Biochemist: How does a small helical binder cover a surface where greasy side chains lie among acids and bases? The target is a ubiquinol-cytochrome C chaperone family protein from Afifella.

Its sequence is: MRRFFARFARHQATPAEALYASVVAASRQKALYDTYGVPDTLEGRFEMLAMHLFACVHSLTLGHQKDPELARDVAEVFVQEMDTTLREMGISDKRVPRRMKALFSAYGGRLGAYGASLTGEGEPLEEVLGRNIYDEGADPDLPVRLAAYLRFVLAELQEAPVAAFREGRPPFPPAHDLPAAAPPPSPAASEIAR

The starting 79-residue minibinder is: MLTERQERQLRTFSSAIDKLKRYYDETMEELREVREELRRSGGRSRELRREVRRLKKEAQGLSKFIQELEEFRELVLRE

The predicted pose of the binder on its target:
Amino acid sequence: MRRFFARFARHQATPAEALYASVVAASRQKALYDTYGVPDTLEGRFEMLAMHLFACVHSLTLGHQKDPELARDVAEVFVQEMDTTLREMGISDKRVPRRMKALFSAYGGRLGAYGASLTGEGEPLEEVLGRNIYDEGADPDLPVRLAAYLRFVLAELQEAPVAAFREGRPPFPPAHDLPAAAPPPSPAASEIAR
Amino acid sequence: MLTERQERQLRTFSSAIDKLKRYYDETMEELREVREELRRSGGRSRELRREVRRLKKEAQGLSKFIQELEEFRELVLRE
Repeated sequence: MRRFFARFARHQATPAEALYASVVAASRQKALYDTYGVPDTLEGRFEMLAMHLFACVHSLTLGHQKDPELARDVAEVFVQEMDTTLREMGISDKRVPRRMKALFSAYGGRLGAYGASLTGEGEPLEEVLGRNIYDEGADPDLPVRLAAYLRFVLAELQEAPVAAFREGRPPFPPAHDLPAAAPPPSPAASEIAR
Repeated sequence: MLTERQERQLRTFSSAIDKLKRYYDETMEELREVREELRRSGGRSRELRREVRRLKKEAQGLSKFIQELEEFRELVLRE
């Protein structure tokens, strides 16, 4: 985690580099791995990075104030930084390209699944999160809680001025401060009772 | 005619898109090879069928990421 920030701190960071650092910091919030039960593994950490990057890019392209150029630039930083990240983890030069293909493919899949869920055309968000993040047999409430967190993140980012993103300080809410309000009731539970 | 800003942005887009397209091309080449091997086995290898599914999913995910970056490129060019 902190090695990502040390690299950017040694250079005058571009807006995209500063924004990416903020996305990484949001993905490393302790509560995600404690309260929300995300597995603290390479896979779980990647899923949180991908989720927050999606939220950031989604807001810059579909939010009230848009900057699709910055959205593209932060995605490029993500592509470039993954090589460094894998090598710092000790993955050999020969194995890095295959791992990067898998990670970038997974991110592409999340763009599709999260995007479709938010338009109402795909799986409910809790199902996307459940099957991608949690093991079978995990507490079924965890994906529901994480979905509520993601919806809260998206709502906060949607209202943010684009200048906050350009300064590398998008208003990612603290994960431990999520309001106690329950997610909307599932229509499927109501339909099943019929 | 492109502005200086648009030219800078296109150079940046090209780097990320090119890397992802190379990965996509590698995945499609591997998929072609595995499909050929599966065809020679008479379609019976469960392992080769699983590999085809994996490679198709990988190509699909890479394609979606490439599509996202190309959509940003189109927006830049319209400005």

Structural biologist: It has to bury nonpolar surface without stranding those charges, and it sets two helices against the target's helices to do so. Every structure and binding outcome here is a model's prediction, not a measurement.

Biochemist: Take Phe65→Trp. In the binder's second helix, Phe65 rests against the target's Phe78, Val79, Phe104 and Tyr107.

Structural biologist: That mutant is computed to be strongly unfavorable, with no reliable placement on the target. The larger indole may not fit this hydrophobic pocket. The starting design remains the parent, the sequence on which the next mutant is built.

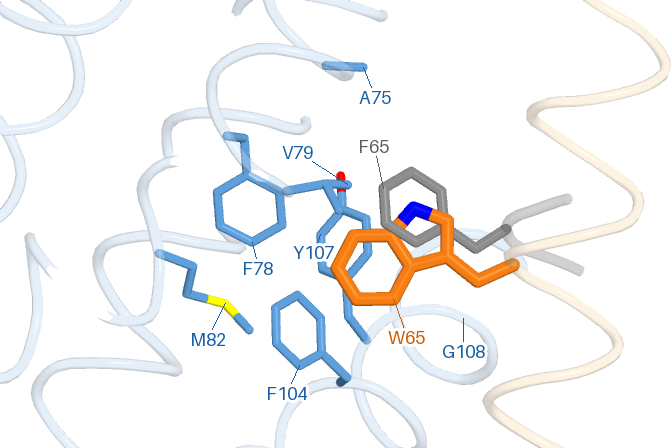
Phe65→Trp near target Phe78, Val79, Phe104 and Tyr107, with the old side chain gray, the new one orange and target residues blue. Here and below, any dashes link polar atoms that lie close in one sampled model; the discussion ignores those that don't recur across predictions.

Biochemist: What about Ser15→Tyr/Tyr23→Leu/Phe65→Leu? Besides Phe65, that changes two first-helix residues: Ser15 grazes target Gln80, and Tyr23 lies on target Met100, Lys101 and Phe104.

Structural biologist: It underperforms badly in silico and has no dependable pose. Removing two rings from around target Phe104 could explain that, but the three swaps can't be separated here.

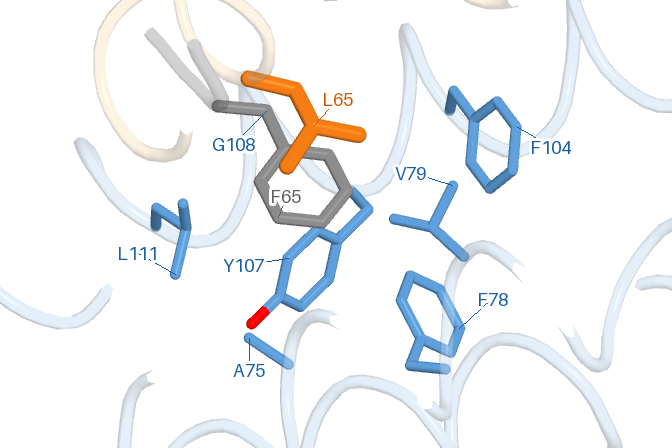
Phe65→Leu among target Phe78, Val79, Phe104 and Tyr107.

Biochemist: And Phe13→Tyr/Glu58→Asp/Lys64→Ile? Phe13 leans on target Arg72, Glu58 has a backbone hydrogen bond with target Ser105, and Lys64 touches target Gly108.

Structural biologist: The prediction is essentially unchanged, so the parent stays. Tyr13 makes no lasting contact, Asp58 keeps the hydrogen bond and packs against Ser105, and Ile64 still meets Gly108. These positions seem tolerant, unless gains and losses cancel.

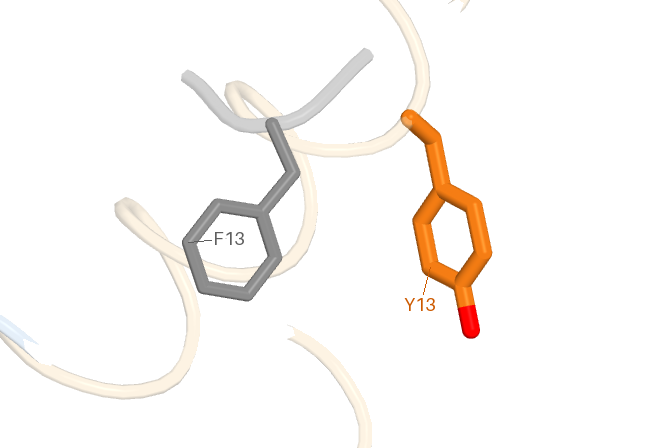
Phe13→Tyr, with the old binder laid onto the new pose and no target residue near enough to draw.

Biochemist: Next is Ala16→Leu/Leu20→Tyr/Phe72→Met. Ala16 touches target Glu76, Leu20 touches target Phe104, and binder Phe72 sits among target Val57, Thr61, Ala71 and Arg72.

Structural biologist: This is computed to be very unfavorable, and the binder finds no convincing position. Two side chains grow while a ring disappears, and any of those changes might spoil the fit.

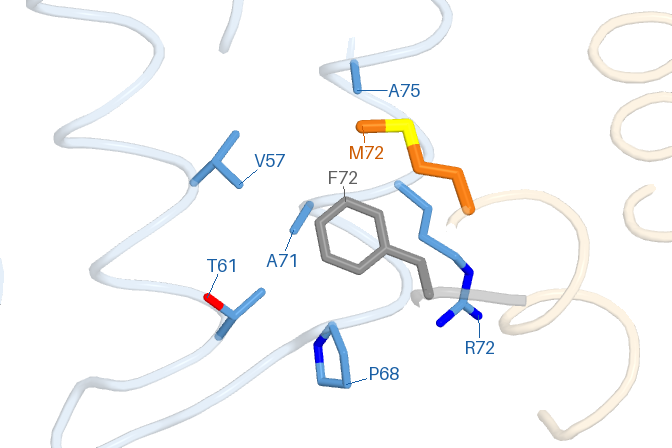
Phe72→Met beside target Val57, Thr61, Ala71 and Arg72.

Biochemist: Suppose the only swap is Phe72→Tyr, among those same neighbors.

Structural biologist: It outperforms the parent in silico and takes its place. Tyr72 touches the same target residues, so the contacts don't explain the gain. A hydroxyl may suit this partly polar spot while the ring preserves the packing.

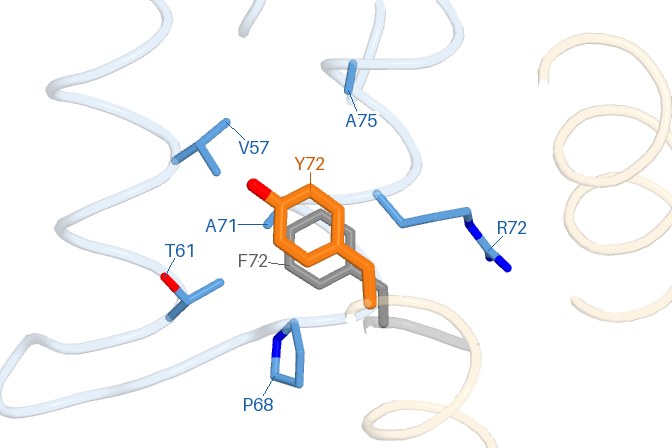
Phe72→Tyr beside target Val57, Thr61, Ala71 and Arg72.

Biochemist: How about Ala16→Leu alone? In this parent, the alanine meets target Glu76 and Val79.

Structural biologist: The swap is computed to be strongly unfavorable. Leu16 keeps Val79 but loses Glu76, and binder Tyr72 lets go of target Ala71, although binder Lys64 reaches target Gly112. The helices probably approach too closely here for a leucine.

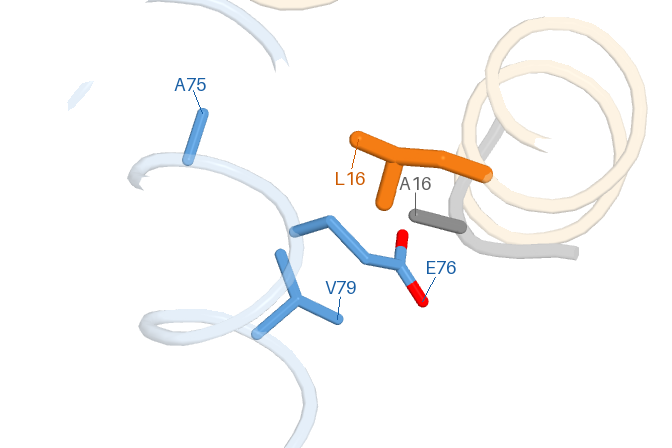
Ala16→Leu facing target Ala75, Glu76 and Val79.

Biochemist: Consider Lys19→Ile/Lys57→Ile/Leu62→Phe. Lys19 brushes target Val79 and Asp83, Lys57 brushes target Ser105, and Leu62 lies against target Lys101, Phe104 and Ser105.

Structural biologist: Together they underperform in silico. Ile19 packs against target Val79, Gln80 and Asp83, Ile57 has no stable partner, and Phe62 keeps the leucine's neighbors. Some contacts form elsewhere, but binder Glu26 loses its salt bridge to target Lys101, and binder Glu58 and Glu68 lose target Ser105 and Leu111. The added packing may not repay those losses.

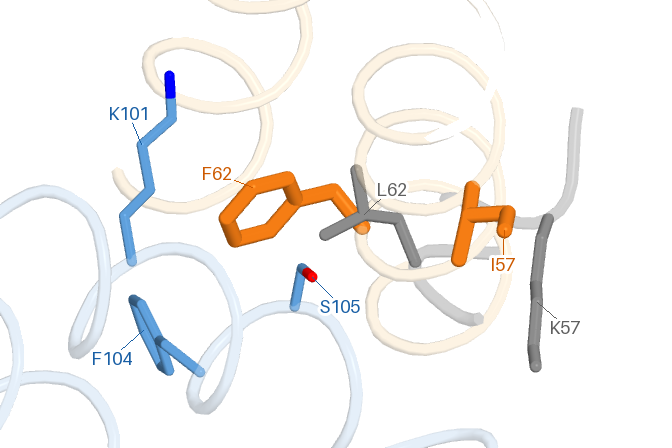
Leu62→Phe and Lys57→Ile near target Lys101, Phe104 and Ser105.

Biochemist: What does Leu62→Phe do by itself, on that Lys101, Phe104 and Ser105 patch of the target?

Structural biologist: It underperforms severely in silico, without a trustworthy pose. Since the ring finds room in the triple mutant, an outright clash is too simple an explanation. Leucine's shape probably just fits more readily.

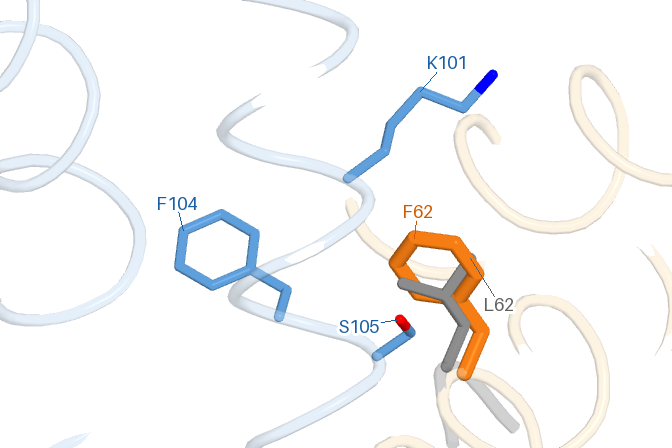
Leu62→Phe against target Lys101, Phe104 and Ser105.

Biochemist: And Phe65→Leu alone, in the pocket of target Phe78, Val79, Phe104 and Tyr107?

Structural biologist: That is computed to be very unfavorable. Leu65 reaches only Phe104 and Tyr107. Binder Lys19 and Leu20 pick up target Val79, but binder Tyr72 and Val76 lose target Ala71 and Glu69. With tryptophan also faring poorly, the pocket seems to select for shape as well as greasiness.

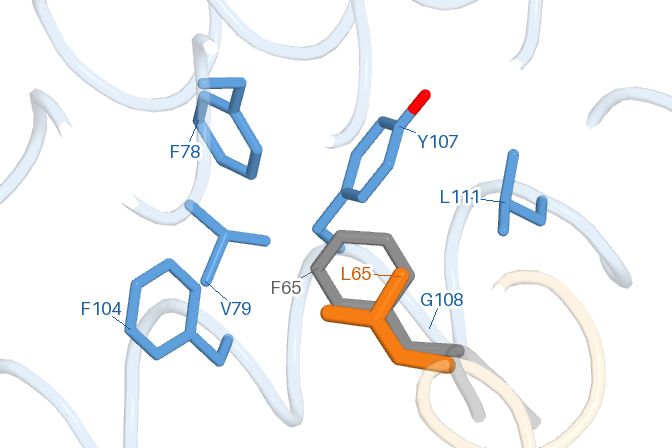
Phe65→Leu among target Phe78, Val79, Phe104 and Tyr107.

Biochemist: Then Thr12→Ser, where the first helix packs against target Glu76.

Structural biologist: It is computed to be about neutral, and the parent is kept. Ser12 only skims Glu76, so threonine's methyl group apparently contributes little.

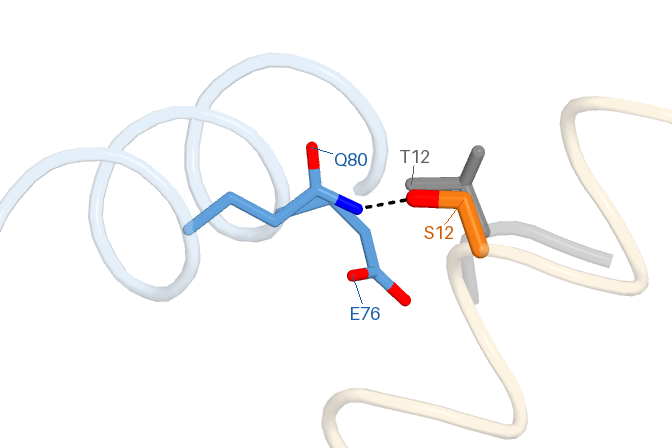
Thr12→Ser near target Glu76 and Gln80.

Biochemist: What of Thr12→Tyr/Phe65→Tyr/Leu69→Gln? Thr12 is on target Glu76, Phe65 is in its pocket, and Leu69 lightly touches target Ala75 and Glu76.

Structural biologist: The mutant underperforms by a wide margin in silico, and no credible complex emerges. Burying a hydroxyl and an amide near the hydrophobic pocket could be costly, as could the bulk at position 12. No single swap can be blamed.

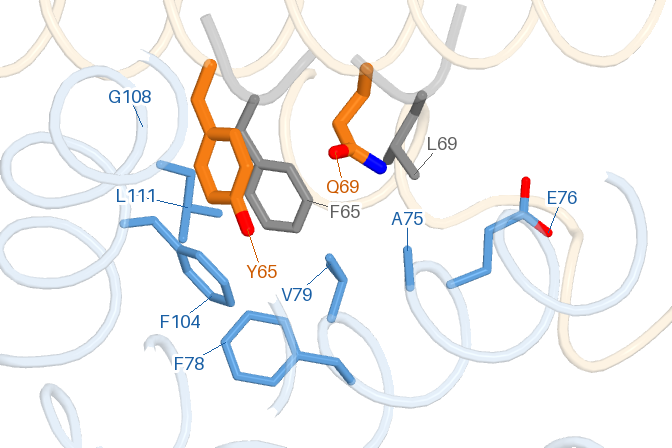
Phe65→Tyr and Leu69→Gln near target Ala75, Glu76, Phe78, Val79 and Phe104.

Biochemist: Now Lys57→Ile/Leu75→Met/Val76→Thr. Lys57 hardly reaches target Ser105. Toward the end of the second helix, Leu75 rests on target Pro68, and Val76 on target Pro68 and Glu69.

Structural biologist: The combination is computed to be favorable, and all three swaps enter the parent. Ile57 remains marginal, Met75 spans target Thr61 and Pro68, and Thr76 hydrogen-bonds to the backbone of target Glu69. A longer reach and a new polar link plausibly suit this edge, though the credit belongs to the set.

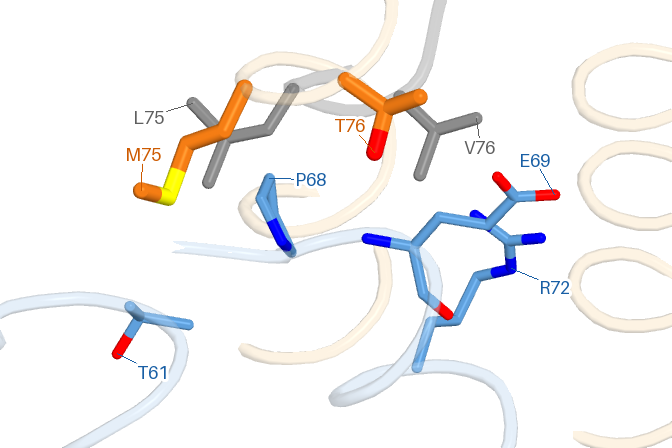
Val76→Thr and Leu75→Met near target Thr61, Pro68, Glu69 and Arg72.

Biochemist: How does Arg5→Tyr/Leu62→Phe/Tyr72→Arg fare? Arg5 forms salt bridges with target Asp67 and Glu69, though it is also near target Arg166. Leu62 touches target Phe104 and Ser105, and Tyr72 sits among target Val57, Thr61, Ala71 and Arg72.

Structural biologist: It underperforms heavily in silico. Tyr5 trades the salt bridges for packing on target Thr14 and Pro15 and a hydrogen bond to target Asp73, while Phe62 adds target Lys101. The binder's new Arg72 touches only the target's Arg72, and binder Met75 loses both its partners. Replacing a well-packed ring with a charge looks costly, but Phe62 is already suspect on its own.

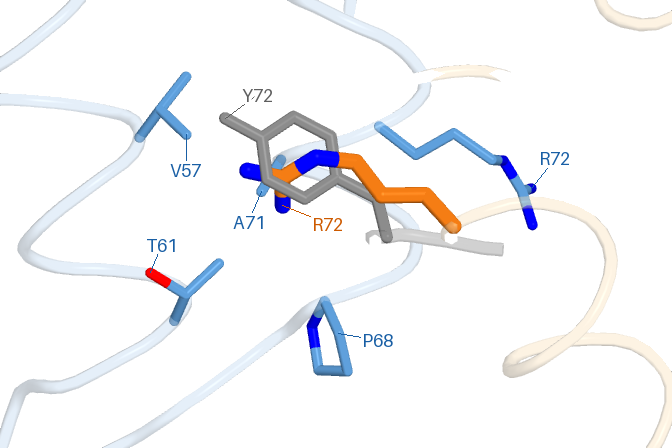
Tyr72→Arg near target Val57, Thr61, Ala71 and Arg72.

Biochemist: Take Lys19→Ile alone. The lysine makes only a glancing contact with target Val79.

Structural biologist: It is computed to be unfavorable, even though Ile19 now packs against Val79. The contacts don't account for that. Perhaps a beta-branched residue serves this helix less well than lysine.

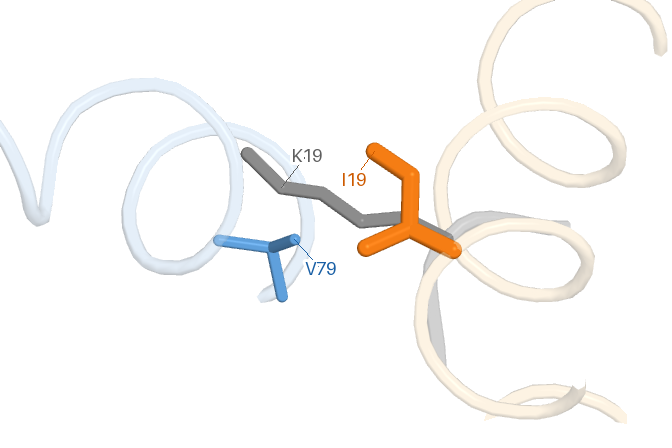
Lys19→Ile beside target Val79.

Biochemist: And Tyr23→Asp/Thr76→Arg/Glu79→Ile? Tyr23 covers target Lys101 and Phe104, Thr76 bonds to the backbone of target Glu69, and Glu79, in the binder's tail, touches target Pro68.

Structural biologist: That is computed to be highly unfavorable, leaving no well-defined pose. Both ends of the interface change at once. An aspartate would be a poor cover for Phe104, and arginine may not reproduce threonine's short hydrogen bond, but their shares are unknown.

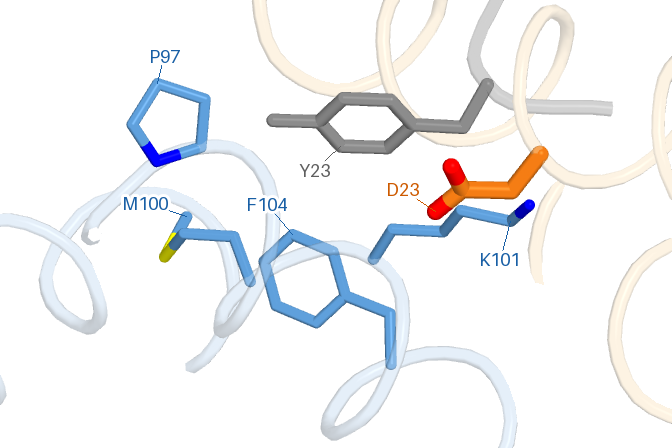
Tyr23→Asp near target Pro97, Met100, Lys101 and Phe104.

Biochemist: What about the charge reversal Glu58→Arg, at the backbone hydrogen bond with target Ser105?

Structural biologist: It outperforms in silico and becomes the parent. Arg58 keeps that bond and packs against target Ser105 and Lys101, despite the lysine's like charge. The pose shifts: binder Arg8 gains a salt bridge and Gln9 a hydrogen bond to target Glu76, and binder Arg54 moves away from target Arg98. In exchange, binder Ala16 leaves target Glu76, Phe65 leaves target Val79, and Arg5 nears target Arg72. The benefit may come from the overall reseating as much as from local packing.

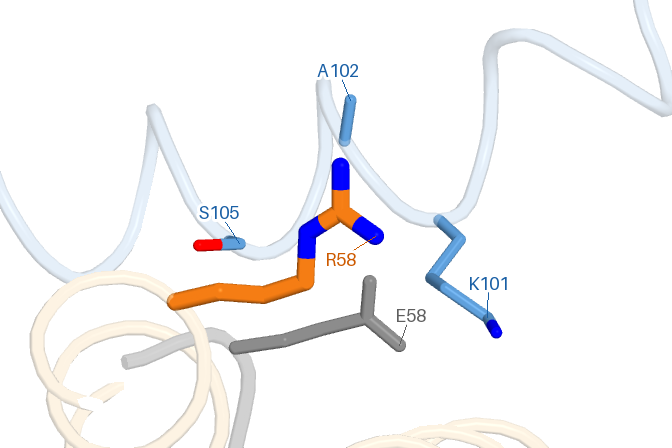
Glu58→Arg beside target Lys101, Ala102 and Ser105.

Biochemist: Then Leu55→Ala, at a second-helix position with no consistent target contact.

Structural biologist: The mutant underperforms in silico. Ala55 has no steady contact either, yet the pose moves. Binder Arg8 loses target Glu76 and Gln9 loses target Asp73, although new contacts appear, including a salt bridge from binder Glu30 to target Lys101. Leu55 may help hold the binder's own helices in register.

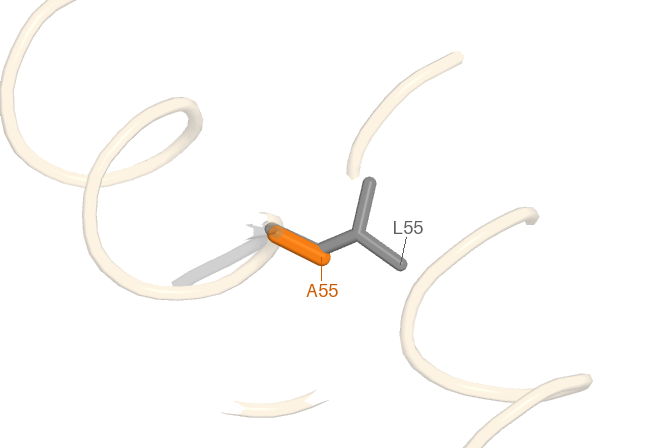
Leu55→Ala, with the old binder laid onto the new pose and no target residue near enough to draw.

Biochemist: And Tyr23→Leu alone, where the ring lies across target Lys101 and Phe104?

Structural biologist: It is computed to be unfavorable. Leu23 holds Lys101 but no longer reaches Phe104. Binder Thr12 gains target Val79 and binder Arg58 moves clear of the lysine's charge, apparently without making up for the ring. Spanning both residues seems to need a broad side chain.

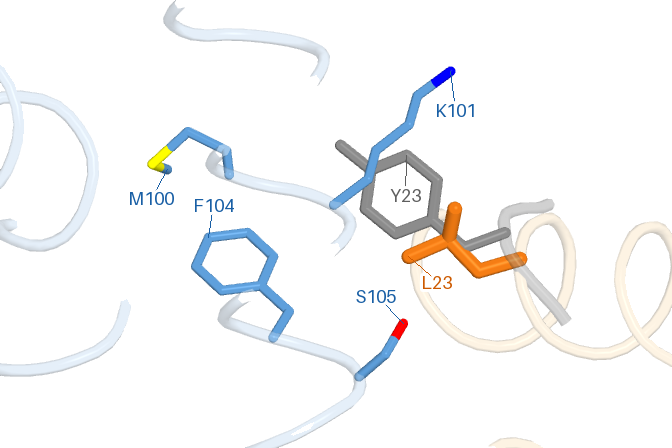
Tyr23→Leu near target Met100, Lys101, Phe104 and Ser105.

Biochemist: Which design comes out best overall?

Structural biologist: The one carrying Lys57→Ile/Glu58→Arg/Phe72→Tyr/Leu75→Met/Val76→Thr. It far outperforms the start in silico, and its interface is predicted with confidence.

Its sequence is: MLTERQERQLRTFSSAIDKLKRYYDETMEELREVREELRRSGGRSRELRREVRRLKIRAQGLSKFIQELEEYREMTLRE

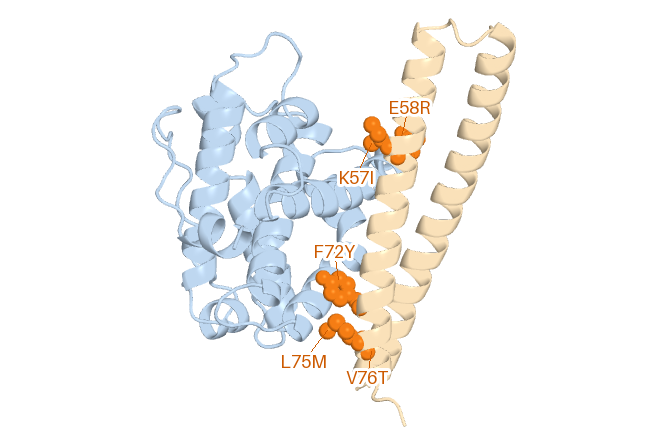
The final complex, with the target pale blue, the binder pale orange and the side chains that differ from the start as orange spheres.

Biochemist: So what does this target want from a binder?

Structural biologist: The predictions favor a closely fitted hydrophobic center. That means phenylalanine at binder position 65, against target Phe78, Phe104 and Tyr107, with Leu62 and Tyr23 also covering Phe104. Leu20 lies there too, though it is never changed alone. A second ring, preferably tyrosine, belongs at position 72 beside target Ala71 and Arg72.

At the edges they favor side chains that combine packing with polar contacts. Binder Arg58 lies along target Lys101 and Ser105, Glu26 pairs with that lysine, and Arg8 and Gln9 engage target Glu76. Met75 and Thr76, favored as a set with Ile57, end up around the target stretch from Pro68 to Arg72.

They argue against resizing binder Phe65, enlarging Ala16 or Leu62, shrinking Tyr23, or trimming Leu55 just because it misses the target. Nor do they reward extra grease for its own sake, as isoleucine at position 19 shows.